Interviewer: The target is a FlgD/Vpr Ig-like domain-containing protein, with this sequence: MDVSGLSGVSTPAVRSLDLTLAPNPANPRVVISWNLPQAGHLQTDVFDLAGRRVDRLVDGYREAGPGAVAWNGKDASGRAMSSGVYLVRVESAGLSENRSVTLVR

The starting nanobody, numbered sequentially along its chain, is: QVQLQESGGGLVQAGGSLRLSCAASGNKFSSDIMGWYRQAPGKEREFVAAIDLSPYSDYADSVKGRFTISRDNAKNTVYLQMNSLKPEDTAVYYCASGVRQYWGQGTQVTVSS

In silico complex, binder last:
């Protein structure tokens, strides 16, 4: 039995998380904003260029609609990260968006 | 989605050079970060180089001064110029988008002594 009969595959207009970052460059604070098209589990992570996760800022259920979280340029232990480029990733319900942020100290 | 295709791998003698290319297709080459990773037999895939749109670039310590990453956004292509190759550089090289999120199929680089 497959699920190919599921109608309502999302239209292109609502398949986005509308991920935005401001300010970029961050000094050192950046607000990461999204618009969740449907309620569900959401993860927001920061990675360095080598692919190591610097911090996981959100990992939990969120309602549909706009949301935001701040990153202060620190890792999960509260240690300040070096100036450089980092990747912010937001994922929910099969959607995934990435944006680079330049951290200035 | 993005589709990534590497090319330019091959057999080269130690001290030689190769230039790898990664052509991106689909709706976004302009992913903010593109990179190169490599995997030798029996080892984990490791970071080699990455570049963003600025461009800001970074390299693994083992390749600094020998490898150069660059991008040509008009051609939707990222490059890895590999100079002064060593047998230790032998690996499958993978292009990646979004920091380990989307991968090409890889291209083999073999450096003989």
């Amino acid at each position: 039995m497959d699920v190919s009969g599921l109608s309502g595959v999302s239209t292109p207009a609502v398949r986005s998380l509308d991920l935005t970052l401001a300010p970029n460059p961050a000094n050192p604070r950046v607000v990461i904003s999204w618009n969740l098209p449907q309620a569900g589990h959401l993860q927001t992570d920061v990675f360095d260029l080598a692919g190591r996760r610097v911090d996981r800022l959100v990992d939990g259920y969120r309602e549909a609609g706009p949301g935001a979280v701040a990153w202060n340029g620190k890792d999960a232990s509260g240690r300040a990260m070096s100036s450089g480029v980092y990747l912010v990733r937001v994922e929910s319900a099969g959607l995934s968006e990435n944006r680079s942020v330049t951290l200035v100290r | 989605q993005v589709q990534l295709q590497e090319s330019g791998g091959g057999l080269v003698q130690a001290g030689g050079s190769l230039r790898l290319s990664c052509a991106a297709s689909g709706n976004k080459f302009s992913s903010d970060i593109m990179g190169w990773y490599r995997q030798a037999p029996g080892k984990e895939r490791e970071f080699v180089a990455a570049i963003d749109l600025s461009p800001y670039s970074d390299y693994a310590d083992s390749v600094k001064g020998r490898f150069t990453i660059s991008r040509d956004n008009a051609k939707n292509t990222v490059y890895l110029q590999m100079n002064s190759l060593k047998p230790e550089d032998t690996a499958v090289y993978y292009c990646a988008s979004g920091v380990r999120q989307y991968w090409g199929q890889g291209t083999q680089v073999t450096v003989s002594s």

Designer: Every structure and outcome here is a model's prediction, untested by experiment.

Interviewer: The first candidate is Asp58Ala, in the binder's CDR2, where the aspartate rests against the target's Leu49. Would you expect a stronger or weaker binder?

Designer: Neither; predicted binding is comparable. Alanine only grazes Leu49, so the fuller contact seems dispensable in this setting. The starting design remains the template.

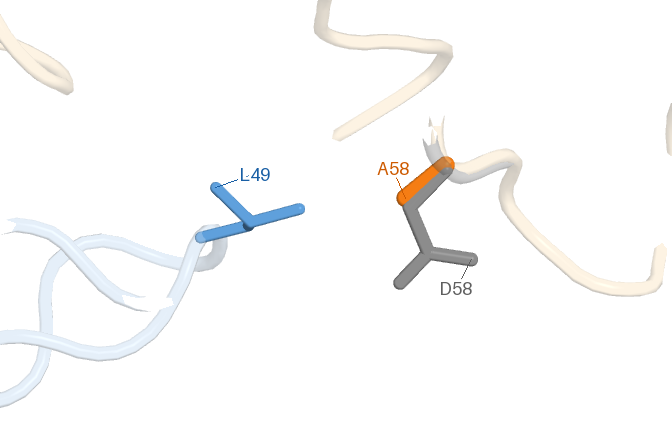
Asp58Ala beside the target's Leu49, with the old binder overlaid on the new pose, the old side chain gray, the new one orange and target residues blue. Here and below, any dashes link polar atoms that lie close in one sampled model; a bond that most other predictions lack is treated as absent in the text.

Interviewer: Next is Ala50Leu+Arg100Glu. The binder's Ala50, in CDR2, touches the target's Leu49. Its Arg100, in CDR3, hydrogen-bonds to the backbone of the target's Ala50 and lies against Gly51. Does the pair help or harm?

Designer: It harms predicted binding, and no reliable pose emerges. Leucine may crowd the target's loop, or the charge reversal may be unfavorable; the two effects cannot be separated.

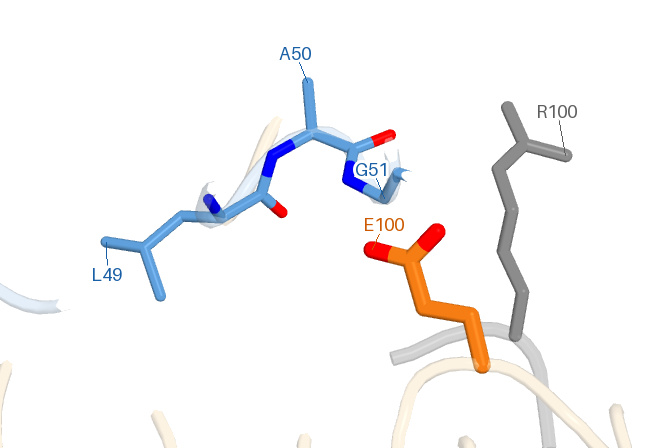
Arg100Glu near the target's Leu49, Ala50 and Gly51.

Interviewer: Consider Asp52Ala+Ser54Asn in CDR2. Asp52 skims the target's Val85 and Ser100, while Ser54 has no consistent partner. My colleague expects poorer binding. Is that so?

Designer: No, predicted binding is stronger, and this becomes the template. Ala52 settles against Val85 and Asn54 hydrogen-bonds to the target's Thr102, though the binder's Asp32 loses its packing on Arg99. Removing a charge beside valine and adding a longer polar side chain could both help, but neither is isolated.

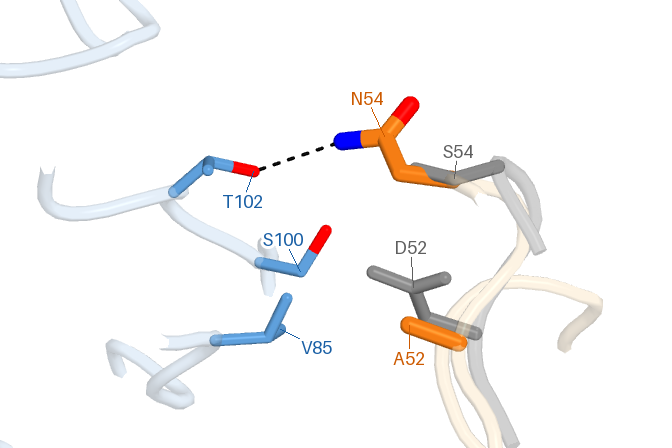
Asp52Ala+Ser54Asn with the target's Val85, Ser100 and Thr102.

Interviewer: The binder's Tyr56, also in CDR2, now lies against the target's Val85 and Thr102. Is Tyr56Trp predicted to improve on the template?

Designer: No, it is roughly equal, so tyrosine stays. Tryptophan keeps both contacts and reaches Gly84, and the binder's Asp32 regains Arg99. Covering more surface here apparently adds little.

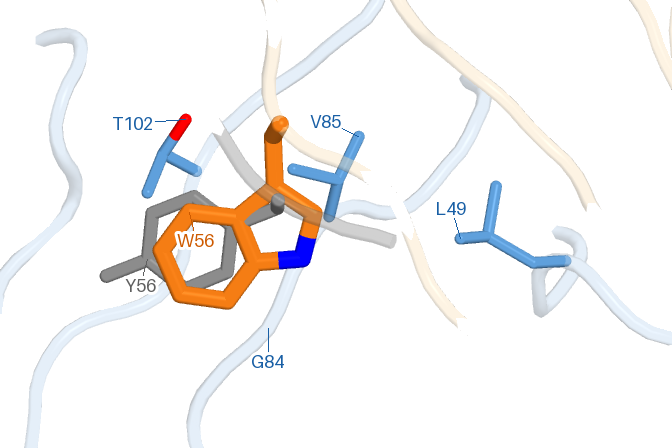
Tyr56Trp with the target's Leu49, Gly84, Val85 and Thr102.

Interviewer: Take Ala50Gln, at the binder alanine touching the target's Leu49. Stronger or weaker?

Designer: Much weaker in the prediction, with no dependable pose. Glutamine is longer and polar, probably a poor fit for a tight spot against leucine.

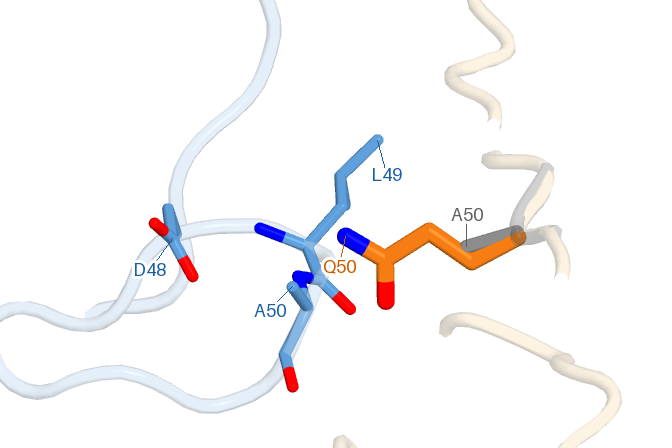
Ala50Gln overlaid on the template's pose, near the target's Asp48, Leu49 and Ala50.

Interviewer: Tyr56Gly removes the binder's ring from the target's Val85 and Thr102. Does that help or harm?

Designer: Neither, really, by the model, and the template stands. Glycine scarcely reaches Val85, while the binder's Asp32 again picks up Arg99. With both tryptophan and glycine tolerated, this side chain seems to contribute little.

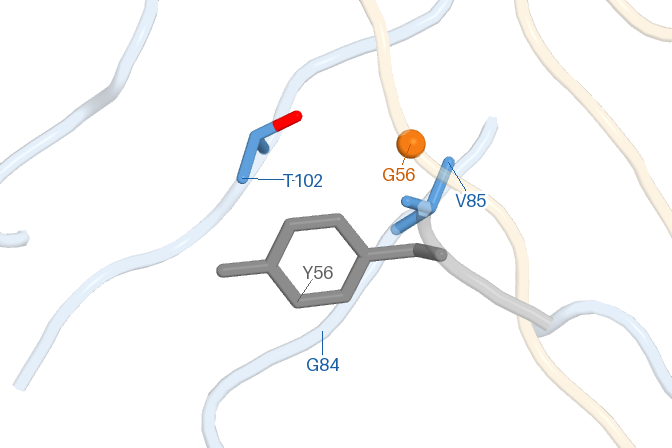
Tyr56Gly with the target's Gly84, Val85 and Thr102.

Interviewer: My colleague thinks Asp58Trp, replacing the aspartate beside the target's Leu49, binds more poorly than the template. Do you agree?

Designer: Yes, predicted binding is far poorer, and the model cannot place the binder with confidence. Tryptophan might suit leucine chemically, but it probably needs more room than this position offers.

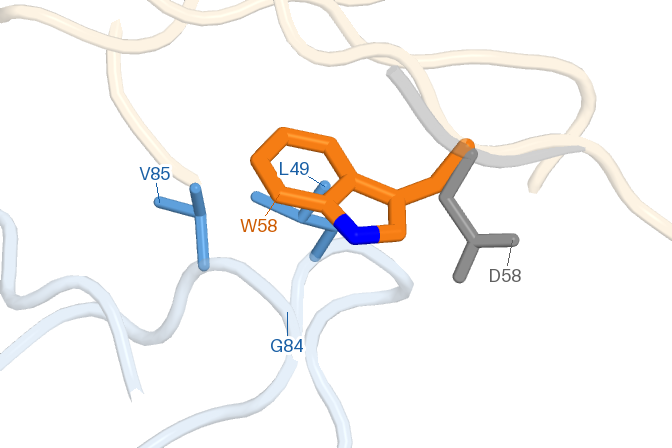
Asp58Trp overlaid on the template's pose, near the target's Leu49, Gly84 and Val85.

Interviewer: Ala50Tyr puts a ring where the binder's methyl group meets the target's Leu49. Is that a predicted improvement?

Designer: No, a large step backward, without a trustworthy pose. Glutamine and tyrosine differ in chemistry but both exceed alanine in size, which suggests crowding. The earlier leucine pair fits that reading.

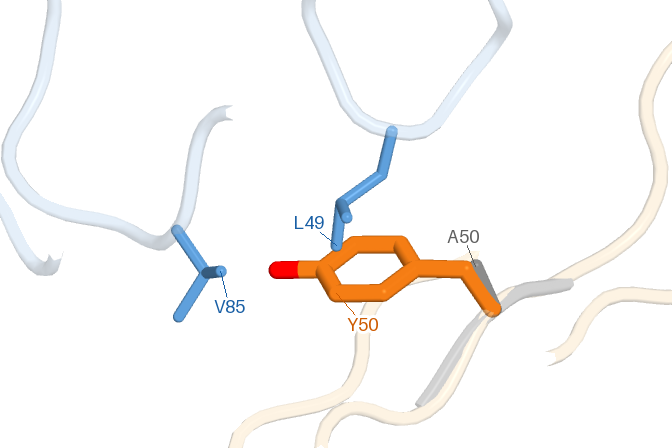
Ala50Tyr overlaid on the template's pose, near the target's Leu49 and Val85.

Interviewer: Now Asp32Arg+Gly98Ala. The binder's Asp32, in CDR1, brushes the target's Asn98, Arg99 and Ser100. Its Gly98, in CDR3, makes a backbone hydrogen bond to the target's Arg89. Stronger or weaker?

Designer: Far weaker, the model predicts, and the pose is uncertain. The new arginine could repel Arg99, or alanine's methyl could disturb the backbone's close approach to Arg89. Either or both may be responsible.

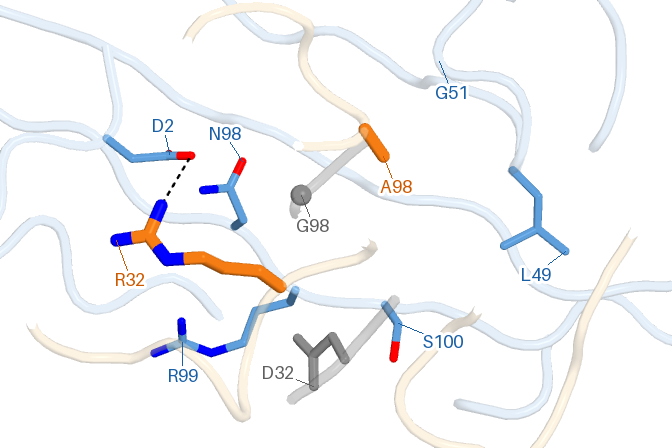
Asp32Arg+Gly98Ala with target residues including Leu49, Gly51, Asn98, Arg99 and Ser100.

Interviewer: Tell me plainly whether Gly98Trp alone, at that backbone bond to the target's Arg89, helps or harms.

Designer: It harms predicted binding severely, leaving no convincing pose. Glycine permits close approaches and backbone angles that other residues resist, and CDR3 may need that here.

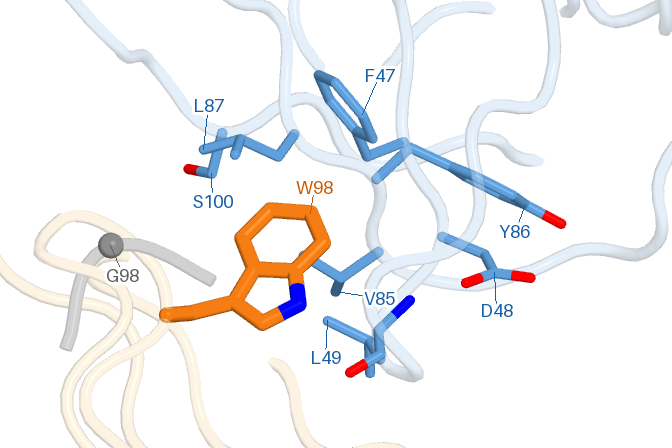
Gly98Trp with target residues including Phe47, Leu49, Val85, Leu87 and Ser100.

Interviewer: The binder's Ile33, in CDR1, nestles against the target's Leu49, Leu87 and Ser100. Is my colleague justified in expecting poorer binding from Ile33His?

Designer: Yes, it is predicted to be weaker, with no reliable placement. A flat, polar histidine probably fills the space between two leucines less well than branched, hydrophobic isoleucine.

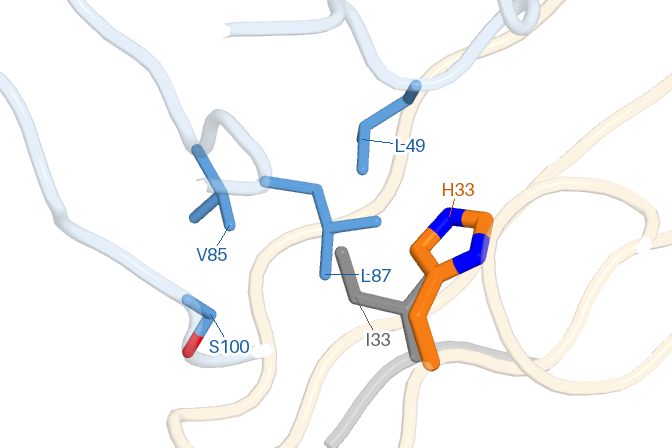
Ile33His overlaid on the template's pose, with the target's Leu49, Val85, Leu87 and Ser100.

Interviewer: Pro55Gly changes a CDR2 residue with no lasting contact to the target. Is it predicted to be an improvement?

Designer: Yes, a large one, and it becomes the template. Glycine has no consistent partner either. Elsewhere, the binder's Val99 gains contact with the target's Phe47, and Tyr56 leaves Thr102. Those shifts hardly explain so large a gain; perhaps releasing proline's constraint lets the loop sit better.

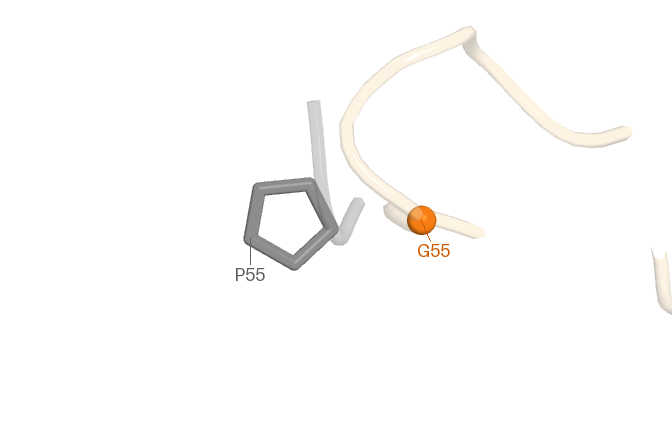
Pro55Gly, with no target residue close enough to be drawn.

Interviewer: In this template, the binder's Asp32 lies against the target's Ser100 and hydrogen-bonds to its backbone and side chain. Would Asp32Glu be stronger or weaker?

Designer: Stronger, as modelled, so it is carried forward. Glutamate makes the same contacts, which leaves the gain unexplained. Its extra carbon may allow better bonding geometry while keeping a negative charge near the target's Arg99.

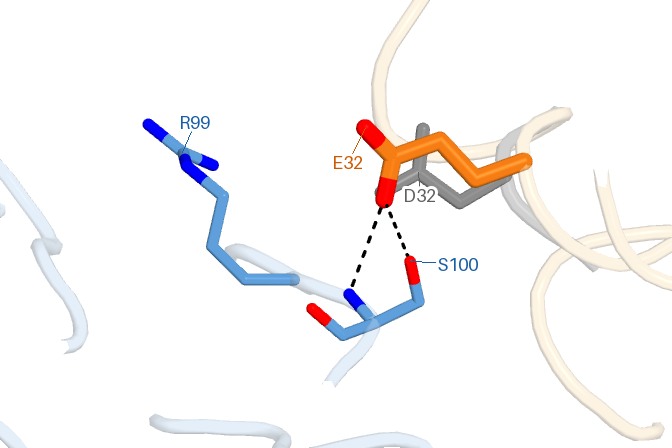
Asp32Glu with the target's Arg99 and Ser100.

Interviewer: Return to Asp58Ala on the present template, where the aspartate still touches the target's Leu49. Does it help or harm?

Designer: This time it harms predicted binding greatly. Alanine still touches Leu49, but CDR1 contacts change: Phe29 loses the target's Arg99, Ile33 loses Val85 and Ser100, and Glu32 gains Arg99. Aspartate may help position the binder in this version. A substitution tolerated on one template can be costly on another.

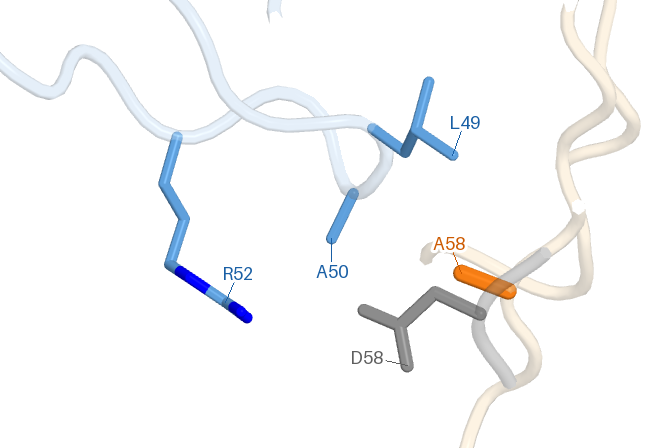
Asp58Ala with the target's Leu49, Ala50 and Arg52.

Interviewer: The binder's Phe29, in CDR1, leans on the target's Arg99. My colleague suspects Phe29Tyr binds more poorly. Your view?

Designer: No, predicted binding is comparable, and phenylalanine stays. Tyrosine keeps the Arg99 contact. Either ring can lie along arginine, and the hydroxyl seems to add nothing.

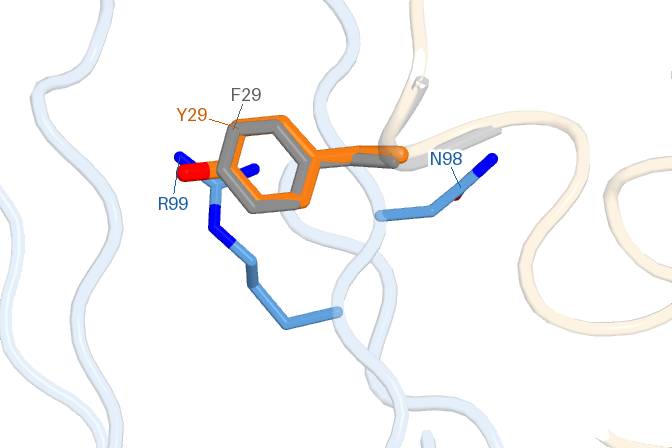
Phe29Tyr with the target's Asn98 and Arg99.

Interviewer: The binder's Gly98 still bonds through its backbone to the target's Arg89. Is Gly98Trp a predicted improvement on this template?

Designer: No, it is again a large step backward, with no credible pose. The gains elsewhere apparently make no room for bulk here.

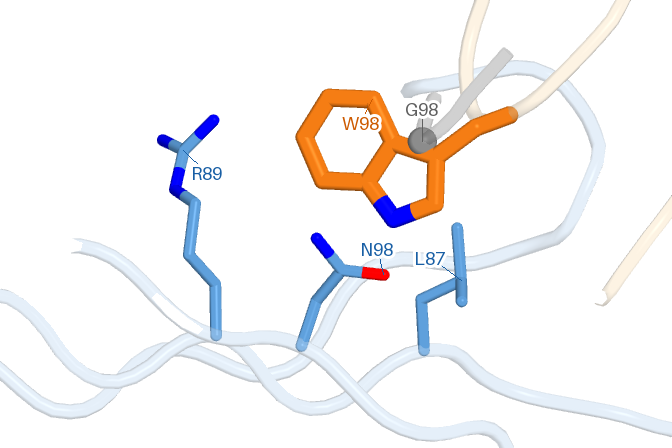
Gly98Trp with the target's Leu87, Arg89 and Asn98.

Interviewer: Which design comes out best?

Designer: The one carrying Asp32Glu+Asp52Ala+Ser54Asn+Pro55Gly. Its interface is modelled with confidence, and its predicted binding is far better than the starting design's. Its sequence is: QVQLQESGGGLVQAGGSLRLSCAASGNKFSSEIMGWYRQAPGKEREFVAAIALNGYSDYADSVKGRFTISRDNAKNTVYLQMNSLKPEDTAVYYCASGVRQYWGQGTQVTVSS

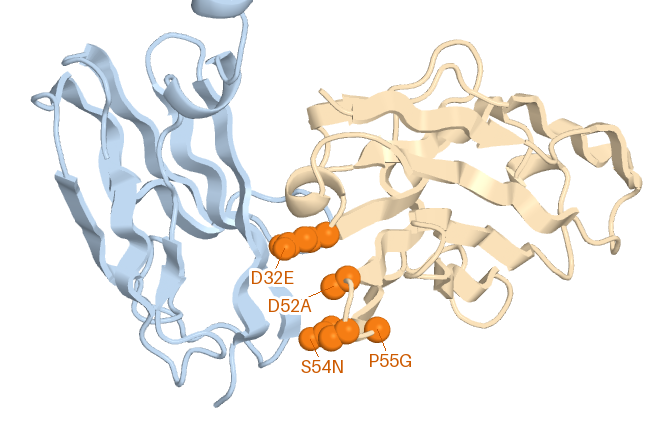
The final complex, with the target pale blue, the binder pale orange and the side chains that differ from the start as orange spheres.

Interviewer: What does this target want from a binder?

Designer: The predictions favor a snug, largely hydrophobic fit around the target's Leu49, Val85 and Leu87. The binder supplies branched Ile33 and Val99, framework Phe47 and small alanines at 50 and 52, with Asp58 beside Leu49. In CDR3, Gly98 and Val99 bond through their backbones to the target's Arg89, and Gln101 bonds to Ser96 and Asn98. Binder positions 47, 99 and 101 are never varied, so their roles rest on modelled contacts alone.

Around that core, the predictions favor glutamate at binder position 32 facing the target's Ser100, and flexible glycine at 55. Asn54 reaches the target's Thr102, though its benefit is seen only together with Ala52. Either phenylalanine or tyrosine serves at 29, and position 56 appears permissive on the template where it is varied.

The predictions argue against larger residues at binder positions 50 and 98, histidine at 33, and tryptophan at 58, where even alanine is costly once Gly55 and Glu32 are in place. Charge reversals at 32 and 100 are suspect, but appear only in paired substitutions.